Binder notes: an antibody Fv against a DUF5678 domain-containing protein

The target was a DUF5678 domain-containing protein from the Microgenomates group of bacteria, and the sequence may be one domain of it. DUF marks a domain of unknown function.

Target sequence: MTTKKKLSNYQYFLKADTSGYEGQWIAIADAKIVDHGRKADTVYYRVKKKYPGSDISLAKIPREGDLIYDLF

The binder was an antibody Fv, a heavy chain paired with a light chain. Residues are numbered sequentially along each chain as shown, not by an antibody scheme.

Starting design: VH: QVQLVQSGAEVKKPGASVKVSCKASGYTFTDHSLHWVRQAPGQGLEWMGTIDPDDGDTNYAQKFQGRVSMTRDTSTSTVYMELSSLRYEDTAVYYCARVRDLNYYIILTGGAFSFLYWGQGTLVTVSS VL: QSVLTQPASVSGSPGQSITISCTGTSSDVGLFNSVSWYQQHPGKAPKLMIYENSKRPSGVSSRFSGSKSGNTASLTISGLQAEDEADYYCFSSRISEPSVFGGGTKLTVL

A model of the two together, with the target as the first chain:
């Protein structure tokens, strides 16, 4: 069920090493980082094509000193 | 103010191709992807694909793979959608659209994009 | 295949509240899915009314509200007015290509 996979992506994200992705969007599918880039919709559709059966989670990784604006 | 202005209506025969343009203004053209959505008469909206104008990278809906080609011209801030091997069921209004600006540092729901900006639509009629 | 299901039509009288539903699987309209709603008058491009389940873009009346419970997203229009007569579409972007938009709901104001 996709709900379990989404919770797994979120649980993975909480523990993930995101160094090197500052200022970028990352895509998480099947509890691993699978892609990244500056434009969220571009990254999403690229990953959806590669992982059509997977739930995809996106996150923008802040740069040091960035304000955390909104988590949802 | 973001504006998307599309080319005029087209009438085509089955088997032909059509190329629809979408000229963007009011923002930095290469900073946002453009999407194409069509609507057959009396039917709902159908997403066709997207192009990243920065590098020309495209992603097409599986239904249109092999028949659709999206390109851009950064000097005129214009995106083109070409649909080939036209059939009667390709008769539709074709829209270009851009997503709203995203100001979140994290999105937990994958791909929750919303199209805030739309072109006026281009009617393509396929008839013999 | 996953399909976002909307009622074909809904009607109400001026001043009433109406609700339009959008139902899918948990993959389409689940806990973590984000739903948007579009209004379309005849001959016009769609207009974004609700994004991220319940948020309104600038310039959209507070008479429009969105919610999501279980695998169903809902658009509620309170204080119904003649100008609300239009087609309404839900959208979720994580779905297979054929089910990206709901089938649409025609709202008639009687």
């Amino acid at each position: 069920m996709t709900t379990k996979k989404k919770l797994s992506n979120y649980q993975y994200f909480l523990k993930a090493d995101t160094s090197g992705y500052e200022g970028q969007w990352i895509a998480i599918a099947d509890a691993k980082i699978v892609d990244h880039g500056r434009k969220a919709d571009t990254v999403y559709y690229r990953v959806k094509k590669k992982y059509p059966g997977s739930d995809i989670s996106l996150a923008k990784i802040p740069r040091e000193g960035d304000l955390i604006y909104d988590l949802f | 103010q973001v504006q998307l202005v599309q080319s005029g209506a087209e009438v085509k025969k089955p088997g032909a191709s059509v190329k629809v343009s979408c000229k963007a203004s009011g923002y930095t053209f290469t900073d946002h992807s453009l999407h194409w959505v069509r609507q057959a008469p009396g039917q709902g909206l159908e997403w066709m694909g997207t192009i990243d104008p920065d590098d020309g990278d495209t992603n097409y809906a599986q239904k249109f793979q092999g028949r659709v080609s999206m390109t851009r011209d950064t000097s005129t801030s214009t995106v083109y959608m070409e649909l080939s091997s036209l059939r009667y069921e390709d008769t539709a209004v074709y829209y270009c659209a851009r997503v709203r600006d995203l100001n979140y540092y994290i999105i937990l729901t994958g791909g929750a994009f919303s199209f805030l900006y739309w072109g006026q639509g281009t009617l393509v009629t396929v008839s013999s | 295949q996953s399909v976002l299901t909307q009622p074909a039509s809904v009607s109400g009288s001026p001043g009433q509240s109406i609700t339009i539903s959008c139902t899918g699987t948990s993959s389409d309209v689940g806990l973590f899915n984000s739903v948007s709603w579009y209004q379309q008058h005849p001959g016009k491009a769609p207009k974004l009314m609700i994004y991220e389940n319940s948020k309104r873009p600038s310039g959209v009346s507070s008479r429009f509200s969105g919610s999501k419970s279980g695998n169903t997203a809902s658009l509620t229009i309170s204080g119904l007015q003649a100008e609300d007569e239009a087609d309404y579409y839900c959208f979720s972007s994580r779905i297979s290509e054929p089910s990206v938009f709901g089938g649409g709901t025609k709202l008639t104001v009687l």

The structures and binding effects described here were all computed, and experiments would be needed to confirm them.

The site on the target combined a basic, polar helical stretch (R38, K39, D41, T42, Y44, Y45, R46) with a greasier surface made by W25, L58, L71 and F72, near Y10 and F13. In the starting model, heavy CDR-H2 faced the basic stretch: D52 formed a salt bridge with K39, D54 with R38 and D57 with R46. Heavy CDR-H3 covered the greasier part, with L102 against W25, I106 against L71, and F113 against A40, D41, Y44, Y45 and L58. The light chain contributed less, mainly F32 against K6 and L7. Each variant below was built on the template, meaning the best design so far.

The first variant carried heavy I106F/G111N, both in CDR-H3, and scored level with the template, which was kept. In the template, I106 rested on the target's L71 and G111 only grazed Y44. The modelled placement of the variant was too uncertain to read new contacts, so the lack of change could not be explained from the structure.

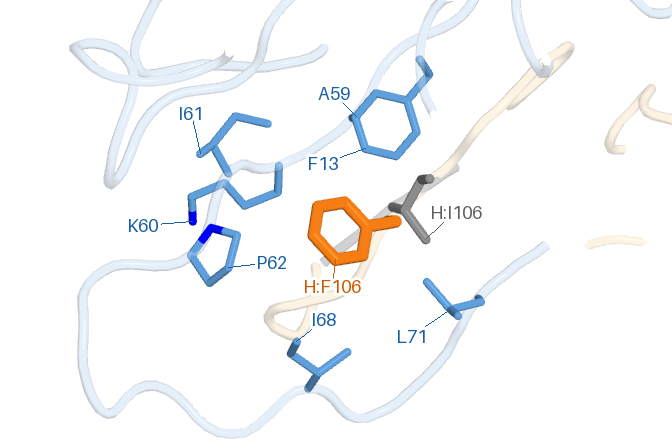
Heavy I106F in close-up, with the old side chain in gray, the new one in orange and the target's F13, A59, K60, I61, P62, I68 and L71 in blue. In every panel, a dashed line is a polar contact in that particular model; the discussion ignores those that don't recur across predictions.

The next variant combined heavy D54E in CDR-H2 with Y104P/L108Y in CDR-H3. It scored far above the template and replaced it. E54 kept the salt bridge to the target's R38 and added one to K39. P104 settled against K60, where Y104 had made only slight contacts. L108 had touched S57 and L58 lightly; Y108 lay against W25 and F72 and shared a backbone hydrogen bond with L58. An aromatic ring probably suited that aromatic pair, but the three substitutions were not separated, so none could be credited alone.

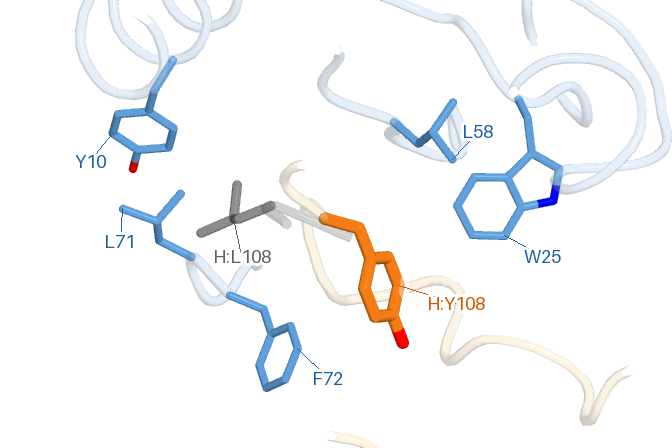
Heavy L108Y in close-up, with the target's Y10, W25, L58, L71 and F72.

Heavy D57E/I106V followed, and this variant was predicted to improve binding again, by a plain margin, becoming the new template. E57 kept the salt bridge with the target's R46 and also packed along it, perhaps because glutamate is longer than aspartate. V106 touched D70 as well as F72, where I106 had met F72 alone. Elsewhere, heavy D52 gained a hydrogen bond to T42 and the T109 side chain one to the backbone of F72. The gain belonged to the pair, not to either substitution.

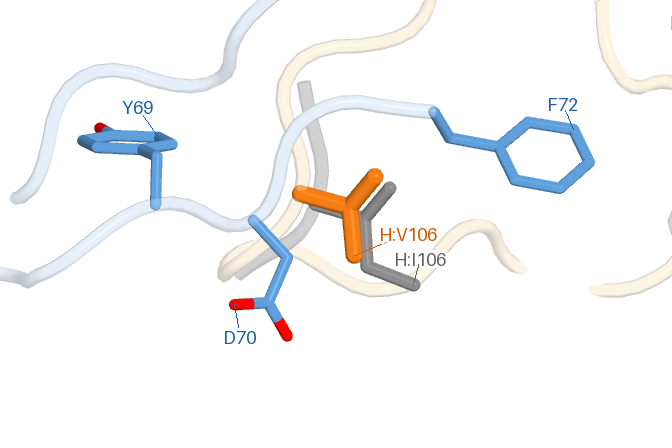
Heavy I106V in close-up, with the target's Y69, D70 and F72.

A variant with heavy L102S in CDR-H3 and light S34P in CDR-L1 scored far below the template, which stayed in place. S102 still touched the target's W25, but a small polar side chain is probably a poorer partner for tryptophan than leucine. P34 kept only a trace of the contact S34 had made with F72. Heavy E57 also lost its packing on R46, and I107 its contact with S57. Which substitution did more of the damage was not resolved.

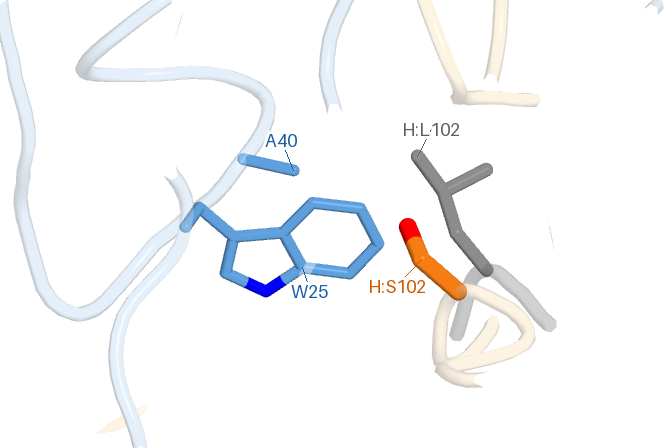
Heavy L102S in close-up, with the target's W25 and A40.

Light F91Y, in CDR-L3, left the predicted affinity essentially unchanged, and the template was retained. F91 had no lasting contact with the target, and Y91 only brushed Y45. With so little at stake at this position, the added hydroxyl probably had little to act on.

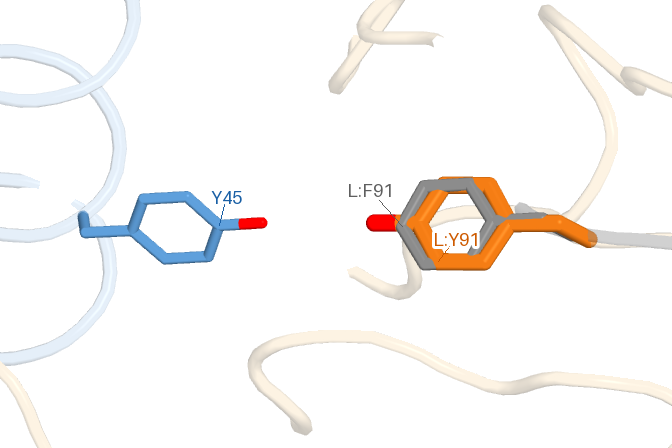
Light F91Y in close-up, with the target's Y45.

The variant heavy D52E/A112K was predicted to impair binding severely, so the template stood. D52, in CDR-H2, had held the target's K39 by a salt bridge and T42 by a hydrogen bond, while A112, in CDR-H3, had packed on F72. Glutamate keeps the negative charge, so charge loss at 52 cannot be the reason. The model gave no dependable placement for the variant, and the effects of the longer acid and the new lysine could not be told apart.

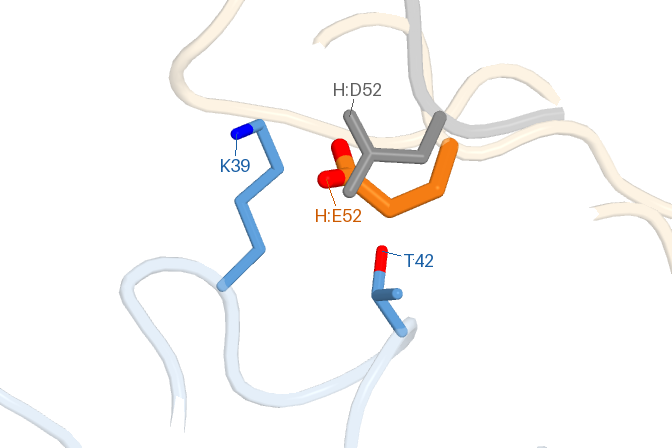
Heavy D52E in close-up, the variant laid onto the earlier design's pose, with the target's K39 and T42.

Heavy Y108R was tested alone, and predicted affinity decreased sharply; the template was unchanged. Y108 had packed on the target's W25 and F72. R108 kept the backbone hydrogen bond with L58 but lost both aromatic contacts, and nearby V106 lost its contact with D70. The likely reason is that a charged, flexible side chain replaced a ring in an aromatic setting. Keeping the backbone bond was not enough.

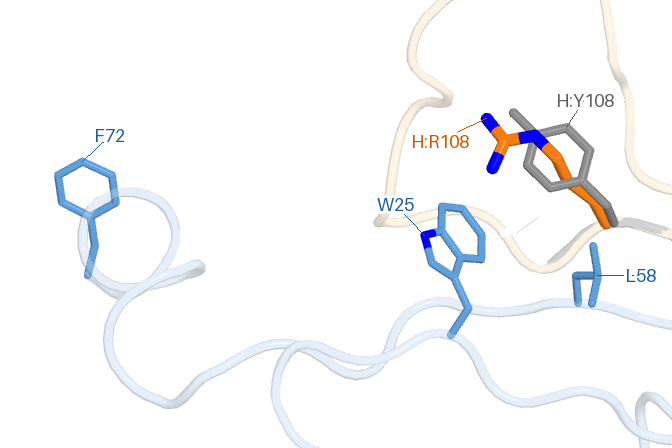
Heavy Y108R in close-up, with the target's W25, L58 and F72.

Light S34R, in CDR-L1, scored about the same as the template, which was kept. S34 had packed on the target's F72, whereas R34 made no lasting contact. Some heavy-chain contacts with L67 and D70 disappeared too. Since the score held, the S34 contact probably contributed little to predicted binding.

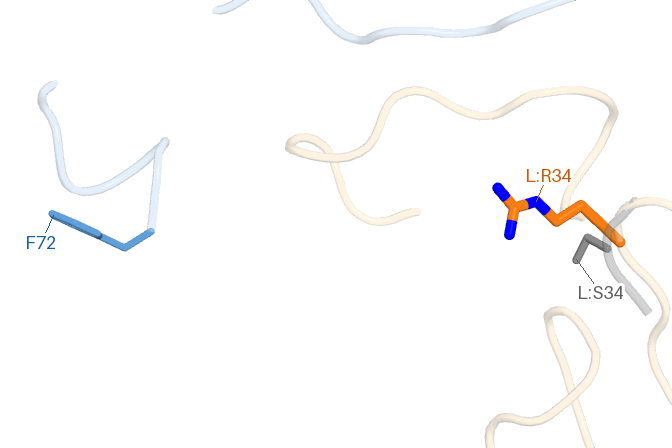
Light S34R in close-up, with the target's F72.

Heavy D52T scored below the template, a plain loss, and was not carried forward. T52 still packed on the target's T42 and also reached Y45, but it gave up the salt bridge with K39 and the hydrogen bond to T42. Heavy D31 shifted its own salt bridge from R38 to K39, and H32 gained a hydrogen bond to D41. These changes did not make up the difference, probably because threonine has no charge to offer the lysine.

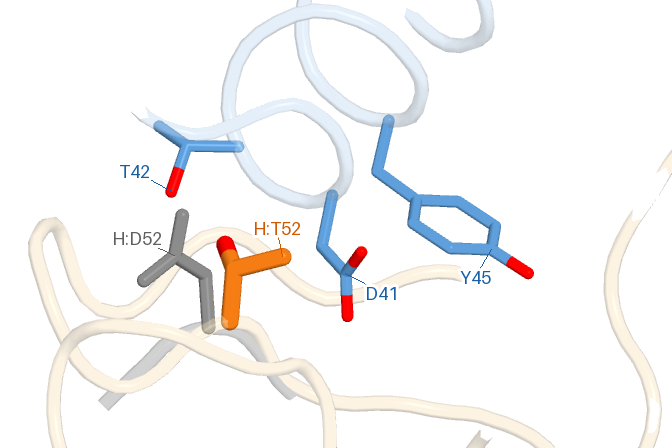
Heavy D52T in close-up, the old binder laid onto the new pose, with the target's D41, T42 and Y45.

Heavy D31R in CDR-H1, joined with heavy Y105W in CDR-H3, was also predicted to impair binding, by a plain margin, and the template stayed. D31 had formed a salt bridge with the target's R38; R31 placed a positive charge near that arginine, which probably repelled it. W105 kept its packing on L67 but lost the backbone hydrogen bond Y105 had shared with D70. V106 also lost its contacts with D70 and F72. The two substitutions were not separated.

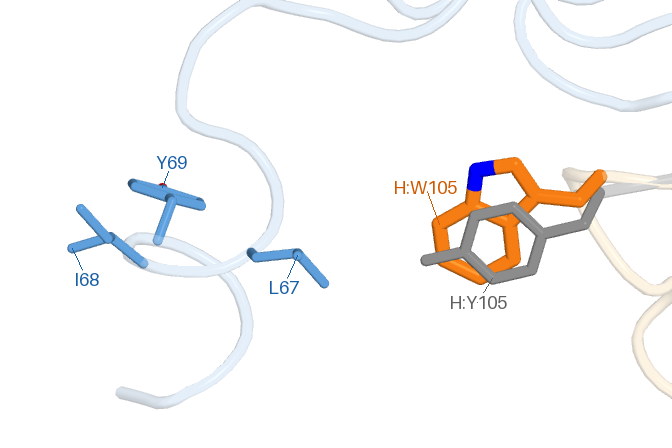
Heavy Y105W in close-up, with the target's L67, I68 and Y69.

The triple variant heavy G111D/F113E with light F91V scored far below the template, which was retained. F113, in CDR-H3, had packed on the target's A40, D41, Y44 and L58; E113 met only Y45, by packing and a hydrogen bond. Trading a large aromatic for an acid probably cost hydrophobic cover. D111 made no lasting contact, and neither F91 nor V91 did. The contacts pointed towards position 113, but the variant did not isolate it.

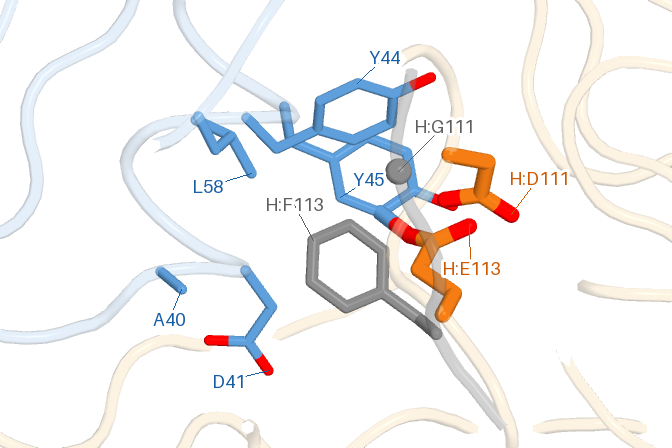
Heavy F113E and G111D in close-up, with the target's A40, D41, Y44, Y45 and L58.

Another triple, heavy I107P with light N53I/S93W, saw predicted affinity decrease greatly, and the template was kept. I107, in CDR-H3, had been buried among the target's Y10, F13, S57, A59, Y69 and L71, with backbone hydrogen bonds to D70 and F72. P107 only grazed L58 and A59, and those bonds were gone. Proline cannot make all the backbone hydrogen bonds other residues can, which may be part of the reason. In the light chain, I53 made no lasting contact, while W93 packed on Y44 and formed a backbone hydrogen bond to it. Those light-chain contacts did not rescue the variant.

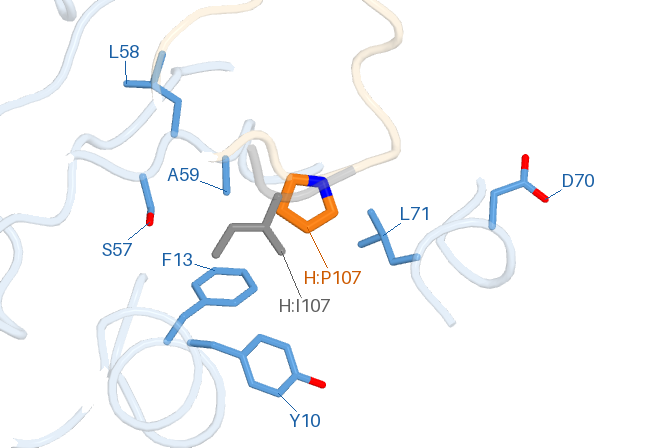
Heavy I107P in close-up, with the target's Y10, F13, S57, L58, A59, D70 and L71.

Heavy D52A scored far below the template, which remained in place. A52 kept some packing on the target's T42 but lost the salt bridge with K39 and the hydrogen bond to T42. Heavy S33 and D55 picked up new contacts with D41 and R46, while D31 lost its salt bridge with R38. Alanine is small and uncharged, so it probably could not replace what the aspartate gave.

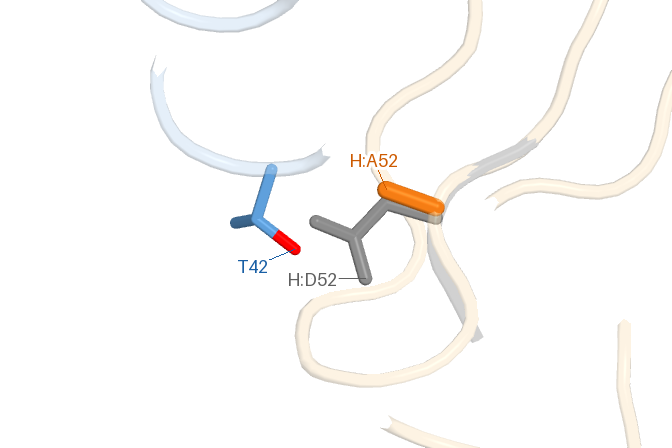
Heavy D52A in close-up, the old binder laid onto the new pose, with the target's T42.

Heavy V99I with light I95V, one in CDR-H3 and one in CDR-L3, scored on a par with the template, so nothing was carried forward. I99 packed on the target's D41, which V99 had only grazed, and V95 moved from a slight touch on K48 to packing on D55. Against that, I107 lost its contacts with S57 and A59, and Y108 its contact with F72. Both swaps exchanged similar aliphatic side chains, which may be why so little changed.

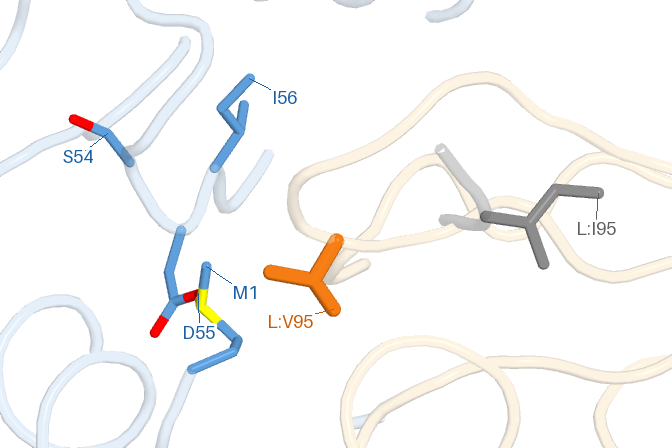
Light I95V in close-up, the old binder laid onto the new pose, with the target's M1, S54, D55 and I56.

Heavy I107F, tested alone, scored far above the template and took its place. F107 kept every contact I107 had made with the target's Y10, F13, S57, A59, Y69 and L71, as well as the backbone hydrogen bonds to D70 and F72, and added N9 and I28. T109 gained a backbone hydrogen bond to S57, though G110 lost one with I56. The larger aromatic side chain probably filled this greasy pocket more fully.

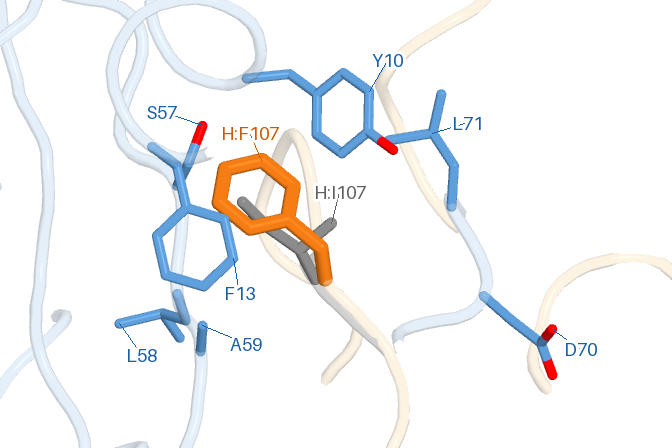
Heavy I107F in close-up, with the target's Y10, F13, S57, L58, A59, D70 and L71.

Heavy Y105F, also in CDR-H3, brought no real change in score, and the template was kept. Tyrosine and phenylalanine both held the backbone hydrogen bond with the target's D70. The two differ by one hydroxyl, which therefore seemed to matter little here.

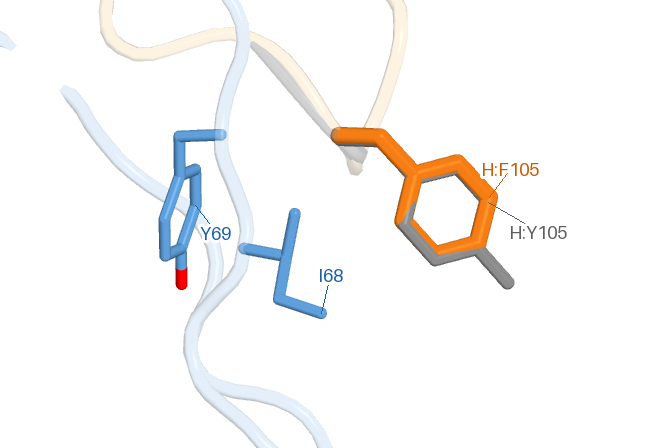
Heavy Y105F in close-up, with the target's I68 and Y69.

The best design overall was therefore the I107F variant. It carried heavy D54E, D57E, Y104P, I106V, I107F and L108Y, left the light chain as it began, and scored far above the starting design.

Final design: VH: QVQLVQSGAEVKKPGASVKVSCKASGYTFTDHSLHWVRQAPGQGLEWMGTIDPEDGETNYAQKFQGRVSMTRDTSTSTVYMELSSLRYEDTAVYYCARVRDLNPYVFYTGGAFSFLYWGQGTLVTVSS VL: QSVLTQPASVSGSPGQSITISCTGTSSDVGLFNSVSWYQQHPGKAPKLMIYENSKRPSGVSSRFSGSKSGNTASLTISGLQAEDEADYYCFSSRISEPSVFGGGTKLTVL

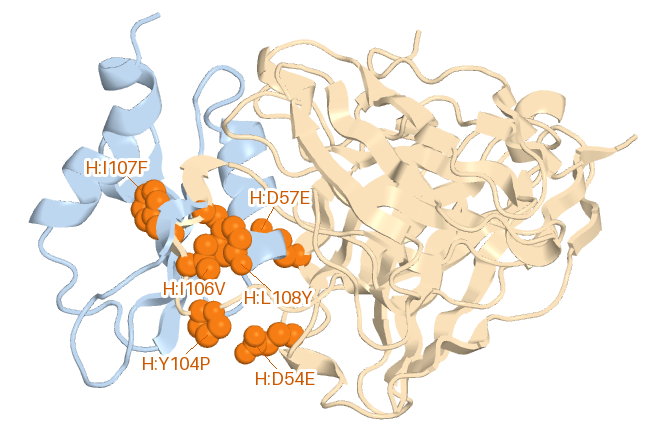
The whole final complex, with the target in pale blue, the binder in pale orange and the side chains that differ from the start as orange spheres.

For this target, the predictions favored a binder that pairs acids with the basic stretch and puts large hydrophobic or aromatic side chains on the greasy surface. Heavy position 107 was the clearest case: phenylalanine beat isoleucine on its own, and the variant containing proline did very badly. Position 108 favored tyrosine beside W25 and F72; arginine there was costly, although the original gain with tyrosine came in company.

In CDR-H2, position 52 favored aspartate facing K39 and T42. Threonine and alanine both lost ground, and glutamate failed alongside another change, so a negative charge alone may not be enough. Glutamates at 54 and 57 suited R38, K39 and R46 in the model, but each arrived with other substitutions. Leucine at 102 and phenylalanine at 113 look worth keeping as hydrophobic contacts, with the same caution, since their replacements were tested only in combinations.

Some positions were forgiving. Heavy 105 accepted phenylalanine for tyrosine, and light 91 and 34 accepted tyrosine and arginine respectively. What the predictions advise against is removing the acid at 52, putting a positive charge at 108 and, more tentatively, placing one at 31 near R38, an acid at 113 or a proline at 107.